# Editing an antibody Fv against an NTF2 family protein

The target is a nuclear transport factor 2 (NTF2) family protein from Alphaproteobacteria. The site addressed here combines a hydrophobic pocket, built from strands, loops and helices, with a charged helical rim.

Target sequence: MSNTDPLPALTTLLRNSLGDLLDPADSFPEMCAEDVVFEAPYAPAGSNFLKGRTAVADYLPVVREHYDIQELVETALYRTTDPEVVILEFETRNSTGRKTGLPYDQRYINVIRVRNGKIVDYRDYWNPVVALSAVGGTDGMPDAVKGRTA

Starting Fv: VH: QVQLQQSGPRLVRPSQTLSLTCAISGDSISKNGRSWSWIRQSPSRGLEWLGRTTFLFFWIDDYAVSVKSRITVNPDTSRNQFTLQLNSVTPEDTALYYCAREFSTGGRPLYAFDYWGQGTLVTVSS VL: QSALTQPASVSGSPGQSITISCTGTSSDIGKNNYVSWYQQHPDKAPKVLLYEVSKRPSGVSSRFSGSKSGNTASLTISGLQAEDQADYHCSSFVYGVGYVFGGGTKLTVL

Co-folded model of the target and the binder:
């Protein structure tokens, strides 16, 4: 396992899709500004934000532990009228929940603001039912969203 | 400074549910990338990891195969605590139970336990 | 879940170096760098000494060192002191399995 890039599929995708908008970087956290704001608007529980490069860096190894993401494939890239903002659609290929072996067939939309070669805002839209299903969380699904009584 | 404070009954009858609580101060249970575990210790089996819950925009539970059919680890964000429920206990579940936090630094999980609760000796007997 | 094998006990005199072994399989030790070591005094919770085979958290004495060869991880304590008398546990994190522990080693300082 690489100790420098916990999610190589994302790094490869963003290098290829964003190209010259980004400074050279070896990982997604390195692509981010120190004060980046990462948001997952459809996250079903708890905080929807990661604030700062350090929080982003803490997040990715946990994703690797639970999801075996083999490939992320661009399906669309939209340059907006704001030259700092792009919208990227992409999806997983050949990916599974790591513990379960169940399919992880996720489709993403990311709204990304890049300033001076670094990502300053990253809005990460994904289907939470798909994410939960891959880790075996849909049996008794309310646990992920309801909390549990004592 | 991070502290884990355990509570719960010390005597449980066979076939009942063992329930323990771990209250956290100096950290947030619902911080992305945090994992919170239950570990038990007995003379015959030594230390044994039972399971954990991990916050990654939602809660992901991982349980040891030996207890998977009987265990639930529940986060409670409003009280900043997490609980262990172990159903259908037998005397073989008698052990000293610990809660623990998984250790991380520099944005990377270290896959070790840096803070532990004080331990709760739970006896399962008639 | 696989158990890691440790000697039941080891002993040494003050000032000596001792080594405690932790043997598993290729999947839990040989190909795996998520090995950690814990010290446990009587009636106390375990305390992490090493993580990732050989790395020390802040505040842990450099007298504690770790290594791995093949399917065996090792904890070495140099300059043995009376307060080192305790139980020592090894652990590994294995993707898809979780944490596995050794049976523990009682260290006696003579």
């Amino acid at each position: 396992m690489s100790n420098t890039d916990p999610l190589p599929a994302l790094t490869t995708l963003l290098r290829n899709s964003l190209g010259d908008l980004l400074d050279p970087a070896d990982s997604f956290p390195e692509m981010c500004a120190e004060d980046v704001v990462f948001e997952a608007p459809y996250a079903p529980a708890g905080s929807n934000f990661l604030k700062g490069r350090t929080a982003v860096a803490d997040y990715l190894p946990v994703v690797r532990e639970h999801y075996d993401i083999q490939e992320l494939v661009e399906t669309a890239l939209y340059r907006t009228t704001d030259p700092e903002v792009v919208i990227l659609e992409f999806e997983t290929r050949n990916s599974t929940g790591r513990k379960t072996g169940l399919p992880y067939d996720q489709r993403y939309i990311n709204v990304i603001r890049v300033r001076n070669g670094k990502i300053v805002d990253y809005r990460d839209y994904w289907n939470p039912v798909v994410a939960l299903s891959a880790v075996g969380g849909t049996d008794g699904m309310p646990d992920a969203v309801k909390g549990r009584t004592a | 400074q991070v502290q884990l404070q355990q509570s719960g009954p010390r005597l449980v009858r066979p076939s009942q549910t063992l329930s323990l609580t771990c209250a956290i101060s100096g950290d947030s249970i619902s911080k992305n990338g945090r994992s919170w575990s239950w570990i038990r210790q007995s003379p015959s089996r030594g230390l044994e990891w039972l399971g954990r819950t991990t916050f990654l925009f939602f809660w992901i539970d991982d349980y040891a195969v030996s207890v998977k059919s009987r265990i639930t680890v529940n986060p409670d964000t409003s009280r900043n605590q997490f609980t262990l429920q172990l159903n259908s206990v037998t005397p073989e579940d008698t052990a000293l139970y610990y809660c623990a936090r998984e250790f991380s630094t520099g944005g990377r999980p270290l896959y070790a336990f840096d803070y532990w609760g004080q331990g709760t000796l739970v006896t399962v007997s008639s | 879940q696989s158990a890691l094998t440790q000697p039941a006990s080891v002993s040494g005199s003050p000032g000596q170096s001792i080594t405690i072994s932790c043997t598993g399989t290729s999947s839990d030790i040989g190909k795996n760098n998520y090995v950690s070591w814990y010290q446990q005094h009587p009636d106390k919770a375990p305390k992490v000494l090493l993580y990732e085979v050989s790395k020390r958290p802040s505040g842990v004495s450099s007298r504690f060192s770790g290594s791995k060869s093949g399917n065996t991880a090792s904890l070495t304590i140099s300059g043995l002191q009376a307060e080192d008398q305790a139980d020592y546990h090894c652990s590994s994190f294995v993707y898809g399995v979780g944490y596995v522990f050794g049976g523990g080693t009682k260290l006696t300082v003579l």

All structures and binding effects below come from computation, not measurement, and may be mistaken. Binder residues are marked HC (heavy chain) or LC (light chain), and unmarked residues belong to the target. Numbering is sequential along each chain and follows no antibody scheme.

In the starting model, CDR-H2 supplied most of the hydrophobic contact. HC F57 sat in the pocket among target F38, A40, L50, Y59 and W126, flanked by HC L56 and HC F58. HC R52 formed a salt bridge with target E65, and HC D62 formed another with K99.

## CDR-H1 and the edges of the pocket

The first design carried HC G33→N, and predicted affinity was lower than at the start. The glycine had only grazed target V62, and with asparagine the complex could not be modelled with confidence. There may have been too little room for a side chain. The starting Fv remained the current lead.

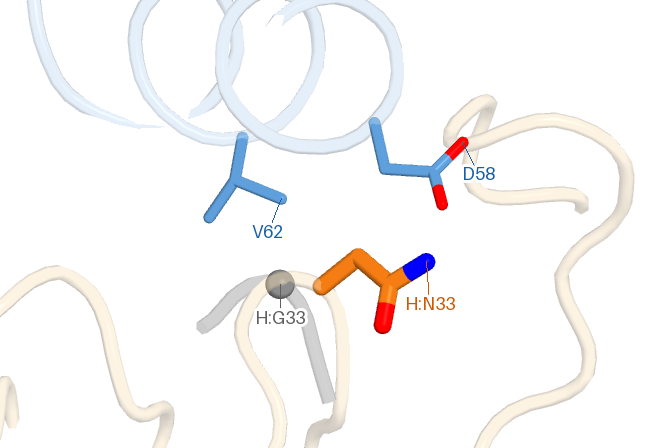
HC G33→N beside target D58 and V62, with the old side chain in gray, the new one in orange and target residues in blue. Here and below, any dashes link polar atoms that lie close in one sampled model; some don't hold up in repeat predictions, and the text doesn't count them.

With HC F55→L/P109→D, predicted binding was greatly improved. In CDR-H2, HC F55 had rested against target A45 and G46, while the smaller leucine kept the A45 contact. In CDR-H3, HC D109 lay against P61, which the proline had hardly reached. Nearby, HC N32 gained a hydrogen bond to the S47 backbone and HC R34 a salt bridge with D58, although HC Y63 lost its backbone hydrogen bond to K99. The pair may have let CDR-H1 settle closer, but neither edit could be credited alone. This design became the current lead.

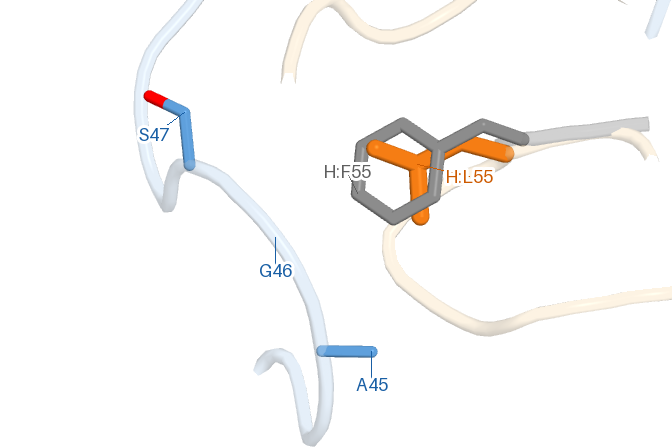
HC F55→L next to target A45, G46 and S47.

HC L55→F/D109→L was computed to be strongly unfavorable and was dropped. The restored phenylalanine again covered target A45 and G46, and HC L109 met V62 in place of P61. The bonds from HC N32 to S47 and from HC R34 to D58 both disappeared, suggesting that the added hydrophobic contact came at the expense of CDR-H1's fit.

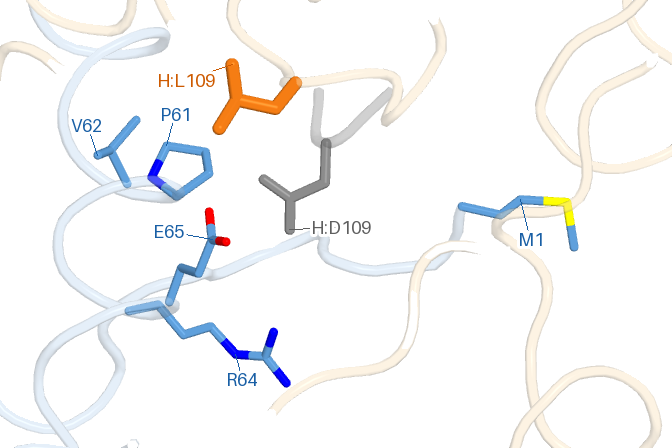
HC D109→L near target P61, V62, R64 and E65.

## The CDR-H2 tip and the neighboring helix

HC L56→I/LC Y95→H left predicted binding essentially unchanged. Isoleucine held on to target Y59 and V62 but gave up the leucine's contacts with V63 and Y67. In CDR-L3, the tyrosine had lain against E65 and R98, whereas histidine only brushed E65. HC D109 also came away from P61. New contacts, from HC F57 to S47 and from the HC D61 backbone to K99, may have offset these losses. The current lead was retained.

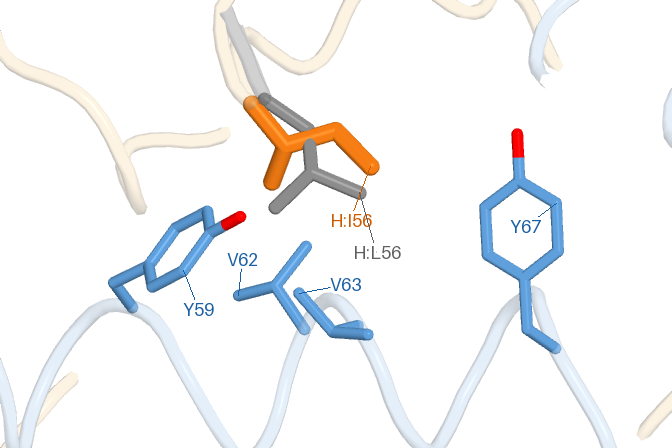
HC L56→I among target Y59, V62, V63 and Y67.

For HC L56→I/D109→G, predicted affinity was about the same as for the current lead, and neither edit was kept. Isoleucine again reached only target Y59 and V62, and glycine traded the aspartate's packing on P61 for glancing contact with P61 and R64. The HC D109 side chain therefore seemed dispensable here, which pointed indirectly to HC position 55 as the source of the earlier large swings.

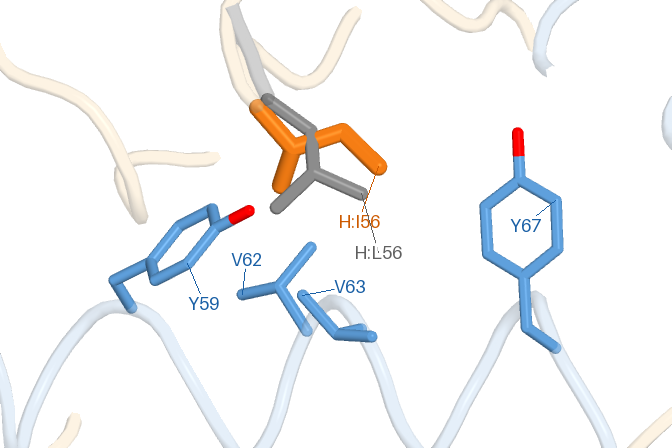
HC L56→I in this design, with target Y59, V62, V63 and Y67.

Predicted binding was sharply reduced by HC F57→I, which was discarded. The phenylalanine had contacted target F38, A40, A43, N48, L50, Y59 and W126, while its backbone hydrogen-bonded to that of A45. The isoleucine design had no reliable binding geometry. A shorter, β-branched side chain probably could not fill this aromatic-lined pocket as a flat ring did, despite being hydrophobic too.

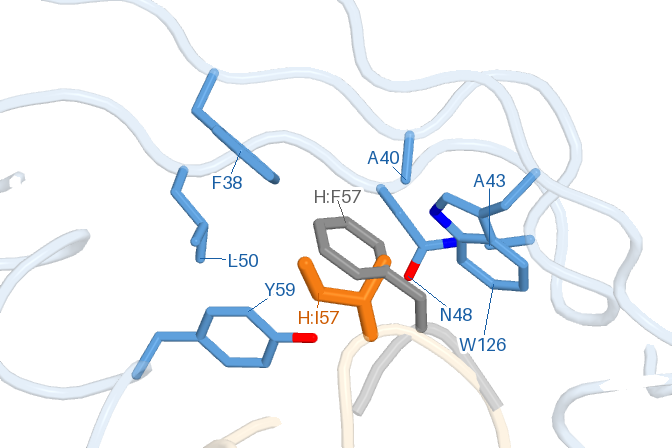
HC F57→I surrounded by target F38, A40, A43, N48, L50, Y59 and W126.

The CDR-H3 pair HC G106→E/R108→S was computed to be roughly neutral. Glutamate leaned on target A57, where glycine had skimmed A57 and D58. The arginine had made no lasting contact, and serine only just reached P61, while HC D109 lost its packing there. This stretch of the loop appeared peripheral enough to tolerate a sizeable change in charge. The current lead stayed as it was.

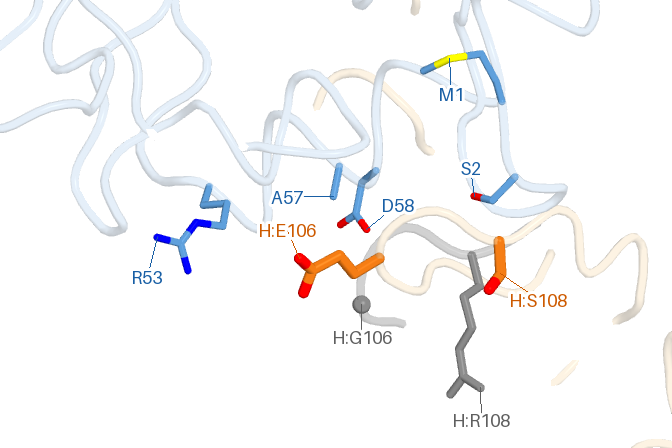
HC G106→E/R108→S near target R53, A57 and D58.

## CDR-H1 between the S47 loop and the helix

HC N32→D gave a much lower predicted affinity and was not kept. The asparagine had hydrogen-bonded to the backbone of target S47 and rested on L50, and no dependable pose emerged with aspartate. The two side chains are nearly the same shape, but aspartate is charged and lacks the amide's hydrogen-bond donor. Losing that donor, or placing a charge against L50, could account for the result.

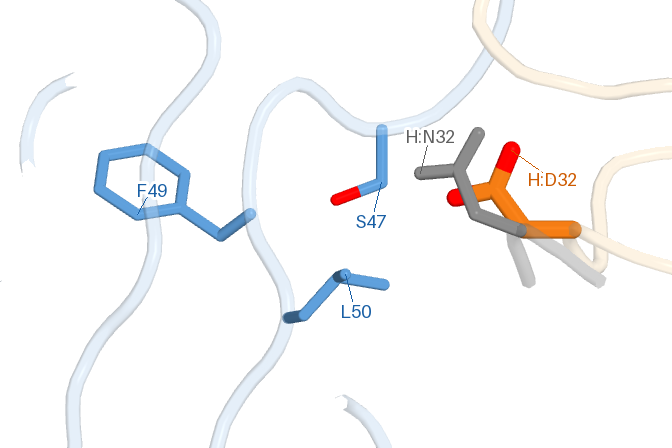
HC N32→D beside target S47, F49 and L50.

In the design with HC G33→Q/W59→S, predicted binding was greatly reduced. Both original residues had touched the target only lightly, HC G33 at D58 and V62, and HC W59 at A45 and L132. The edited Fv could not be placed confidently. Glutamine may have crowded the helix, or the tryptophan may have supported the shape of CDR-H2, and the design did not separate these possibilities. Both edits were dropped.

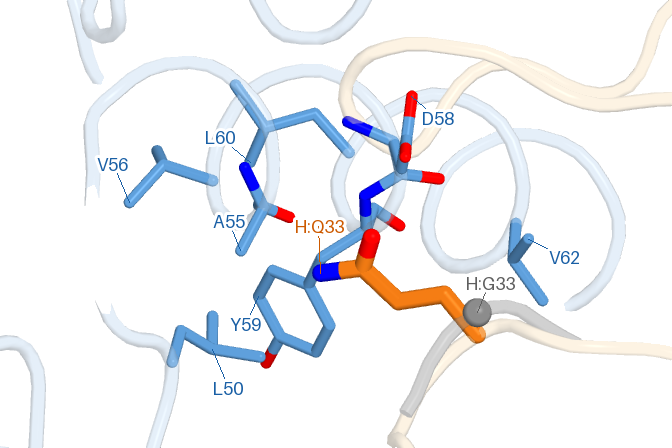
HC G33→Q laid onto the earlier design's pose, near target L50, D58, Y59 and V62.

HC N32→V/G33→Y was computed to be highly unfavorable and was set aside. Valine had no side-chain donor to replace the bond to target S47, and tyrosine put a large ring where glycine had just cleared D58 and V62. The resulting pose was uncertain. Every replacement of HC G33 had now fared poorly, consistent with a need for glycine's size or backbone flexibility, though only asparagine had been tried alone.

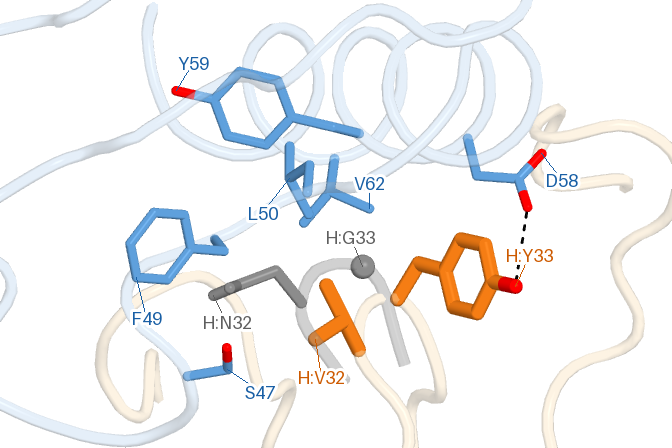
HC N32→V/G33→Y with target S47, F49, L50, D58, Y59 and V62.

## The E65 rim and the A45 loop

With HC Y111→N, predicted affinity was higher. This CDR-H3 tyrosine had both pressed against target E65 and hydrogen-bonded to it, and asparagine kept the bond without the packing. Elsewhere, HC F57 gained contact with S47, and HC D61 made a backbone hydrogen bond to K99. The local contacts did not explain the gain, which may have come from a small shift in how the Fv sat. The design became the current lead.

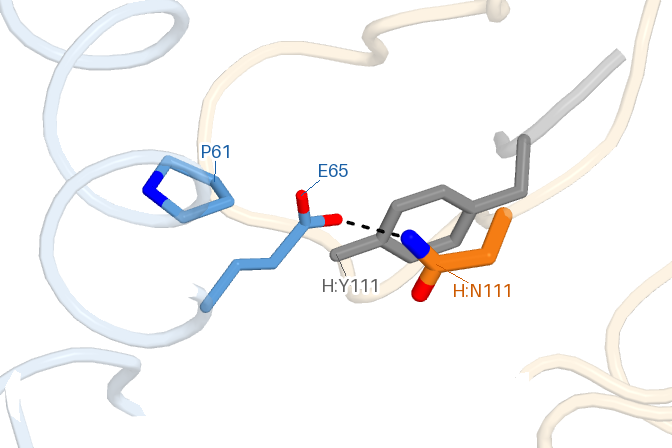
HC Y111→N beside target P61 and E65.

HC K31→S/L55→Y reduced predicted binding and was not carried forward. Neither lysine nor serine at HC position 31 made steady contact with the target. Tyrosine touched A45 alone, where the current lead's leucine touched A45 and G46. HC N32 gained packing on Y59 but lost its hydrogen bond to S47. That bond had also been absent with HC F55, so an aromatic ring at this position may have displaced CDR-H1, although an effect of removing the lysine could not be excluded.

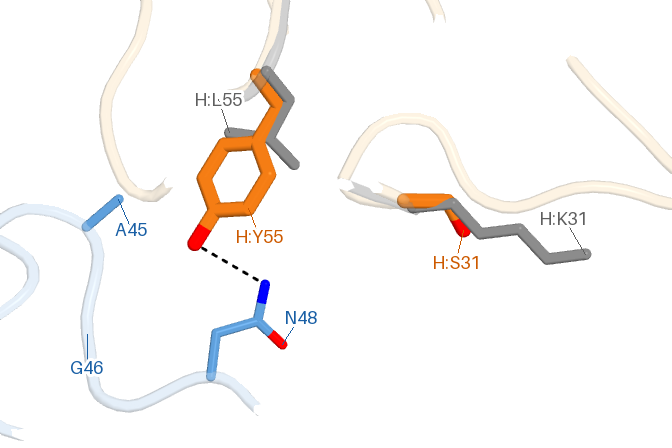
HC K31→S/L55→Y with target A45, G46 and N48.

HC E102→R/LC N33→D was computed to be favorable. In CDR-H3, HC E102 had held a negative charge close to target E65, and arginine turned that repulsion into a salt bridge. HC R52 also gained a hydrogen bond to H66. In CDR-L1, LC N33 had made no steady contact, and aspartate merely grazed target N3. The charge reversal was the likelier cause, but it was not tested alone. Both edits went into the current lead.

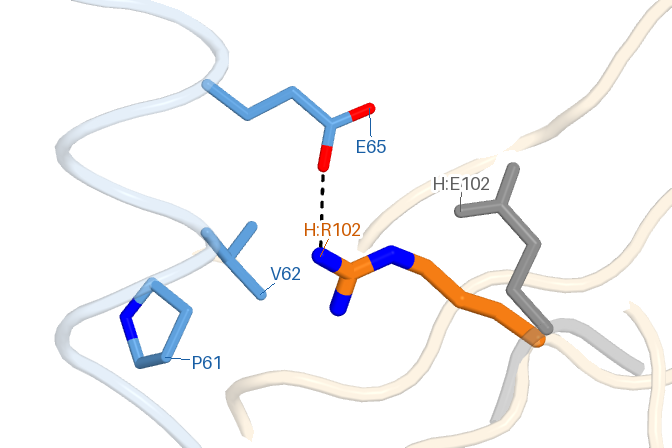
HC E102→R near target P61, V62 and E65.

After HC D109→L/N111→Y, predicted binding was about unchanged. In the current lead, HC D109 touched target P61 and formed a salt bridge with R64, and leucine exchanged that bridge for contact with V62. Tyrosine lay against E65, which the asparagine by then scarcely reached. HC F57 gained F49, while HC R52 lost its bond to H66 and HC L55 left A45 and G46. The edits were not kept. Because HC L109 was tolerated here, its earlier poor showing seemed more likely due to the accompanying HC F55. The advantage of HC N111 also appeared to depend on its surroundings.

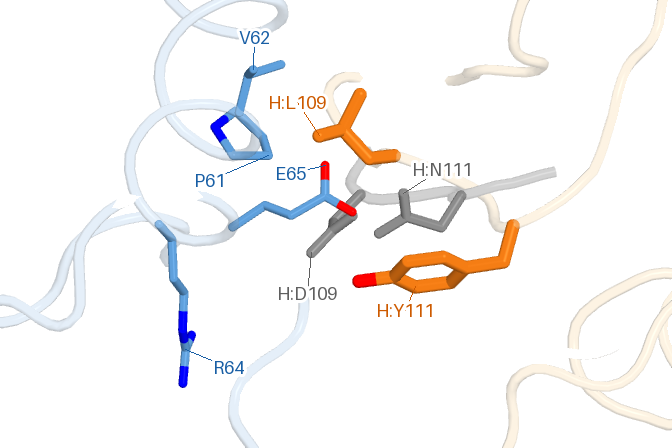
HC D109→L/N111→Y along target P61, V62, R64 and E65.

## The aromatic contacts around W126

Predicted affinity was lower for HC F57→Y/G107→K, so the current lead stood. Tyrosine stayed in the pocket and kept the backbone hydrogen bond to target A45, but lost contact with S47 and L50. Lysine found no steady partner where glycine had skimmed A57, D58 and P61, and HC R52 lost its bond to H66. The added hydroxyl may have suited the largely nonpolar pocket poorly, though the lysine could also have contributed.

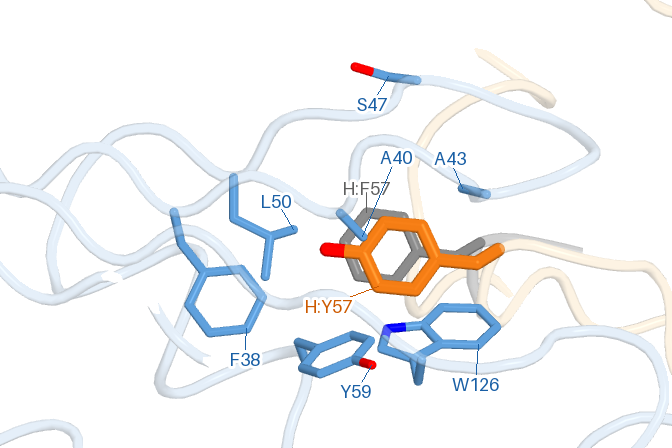
HC F57→Y among target F38, A40, A43, S47, L50, Y59 and W126.

With HC F58→N/S104→N, predicted binding was greatly reduced, and both edits were discarded. The phenylalanine had spanned target P44, Y67, W126, A131 and L132, while asparagine reached only P44 and L132. HC position 104 grazed D58 with either residue. The loss therefore probably came from putting a small polar group on a broad hydrophobic surface, although that edit was not isolated.

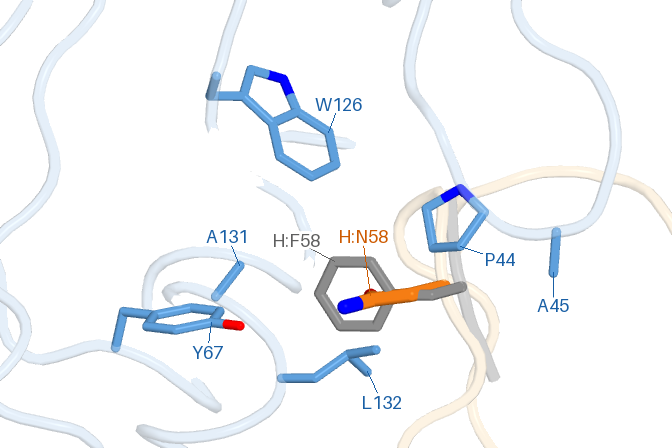
HC F58→N with target P44, A45, Y67, W126, A131 and L132.

## The whole interface

The best design overall carried HC F55→L/E102→R/P109→D/Y111→N and LC N33→D. Its predicted affinity was much higher than that of the starting Fv, and its interface was modelled with confidence.

Final Fv: VH: QVQLQQSGPRLVRPSQTLSLTCAISGDSISKNGRSWSWIRQSPSRGLEWLGRTTLLFFWIDDYAVSVKSRITVNPDTSRNQFTLQLNSVTPEDTALYYCARRFSTGGRDLNAFDYWGQGTLVTVSS VL: QSALTQPASVSGSPGQSITISCTGTSSDIGKNDYVSWYQQHPDKAPKVLLYEVSKRPSGVSSRFSGSKSGNTASLTISGLQAEDQADYHCSSFVYGVGYVFGGGTKLTVL

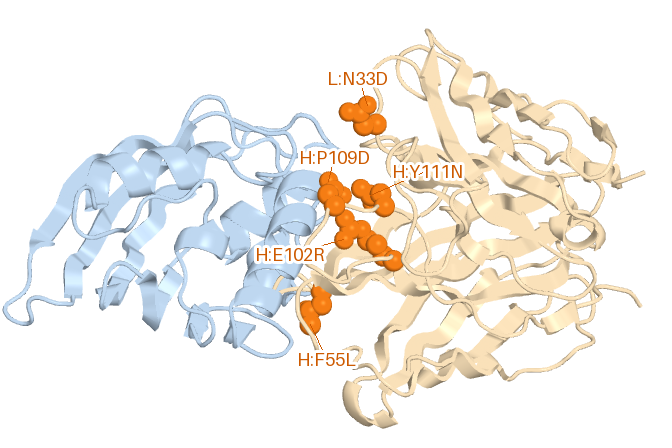
The whole final complex, with the target in pale blue, the binder in pale orange and side chains that differ from the start as orange spheres.

The predictions favor a hydrophobic CDR-H2 tip, with HC F57 in the pocket lined by target F38, Y59 and W126, and HC F58 across the adjoining surface. Beside them, leucine or isoleucine appears to serve at HC position 56, and designs with leucine at HC position 55 fared better than those with an aromatic ring. In CDR-H1, they favor HC N32 for its bond to the S47 backbone and HC G33 next to the helix.

On the rim, they favor complementary charges: HC R52 and HC R102 facing target E65, and HC D62 facing K99. HC D109 pairs with R64 but appears replaceable, as do HC G106, HC R108 and LC Y95, while the preference for HC N111 seems conditional. The changes to avoid, by these predictions, are replacing either phenylalanine at the tip, adding a negative charge at HC position 32, adding a side chain at HC position 33, and leaving an acid at HC position 102 opposite E65.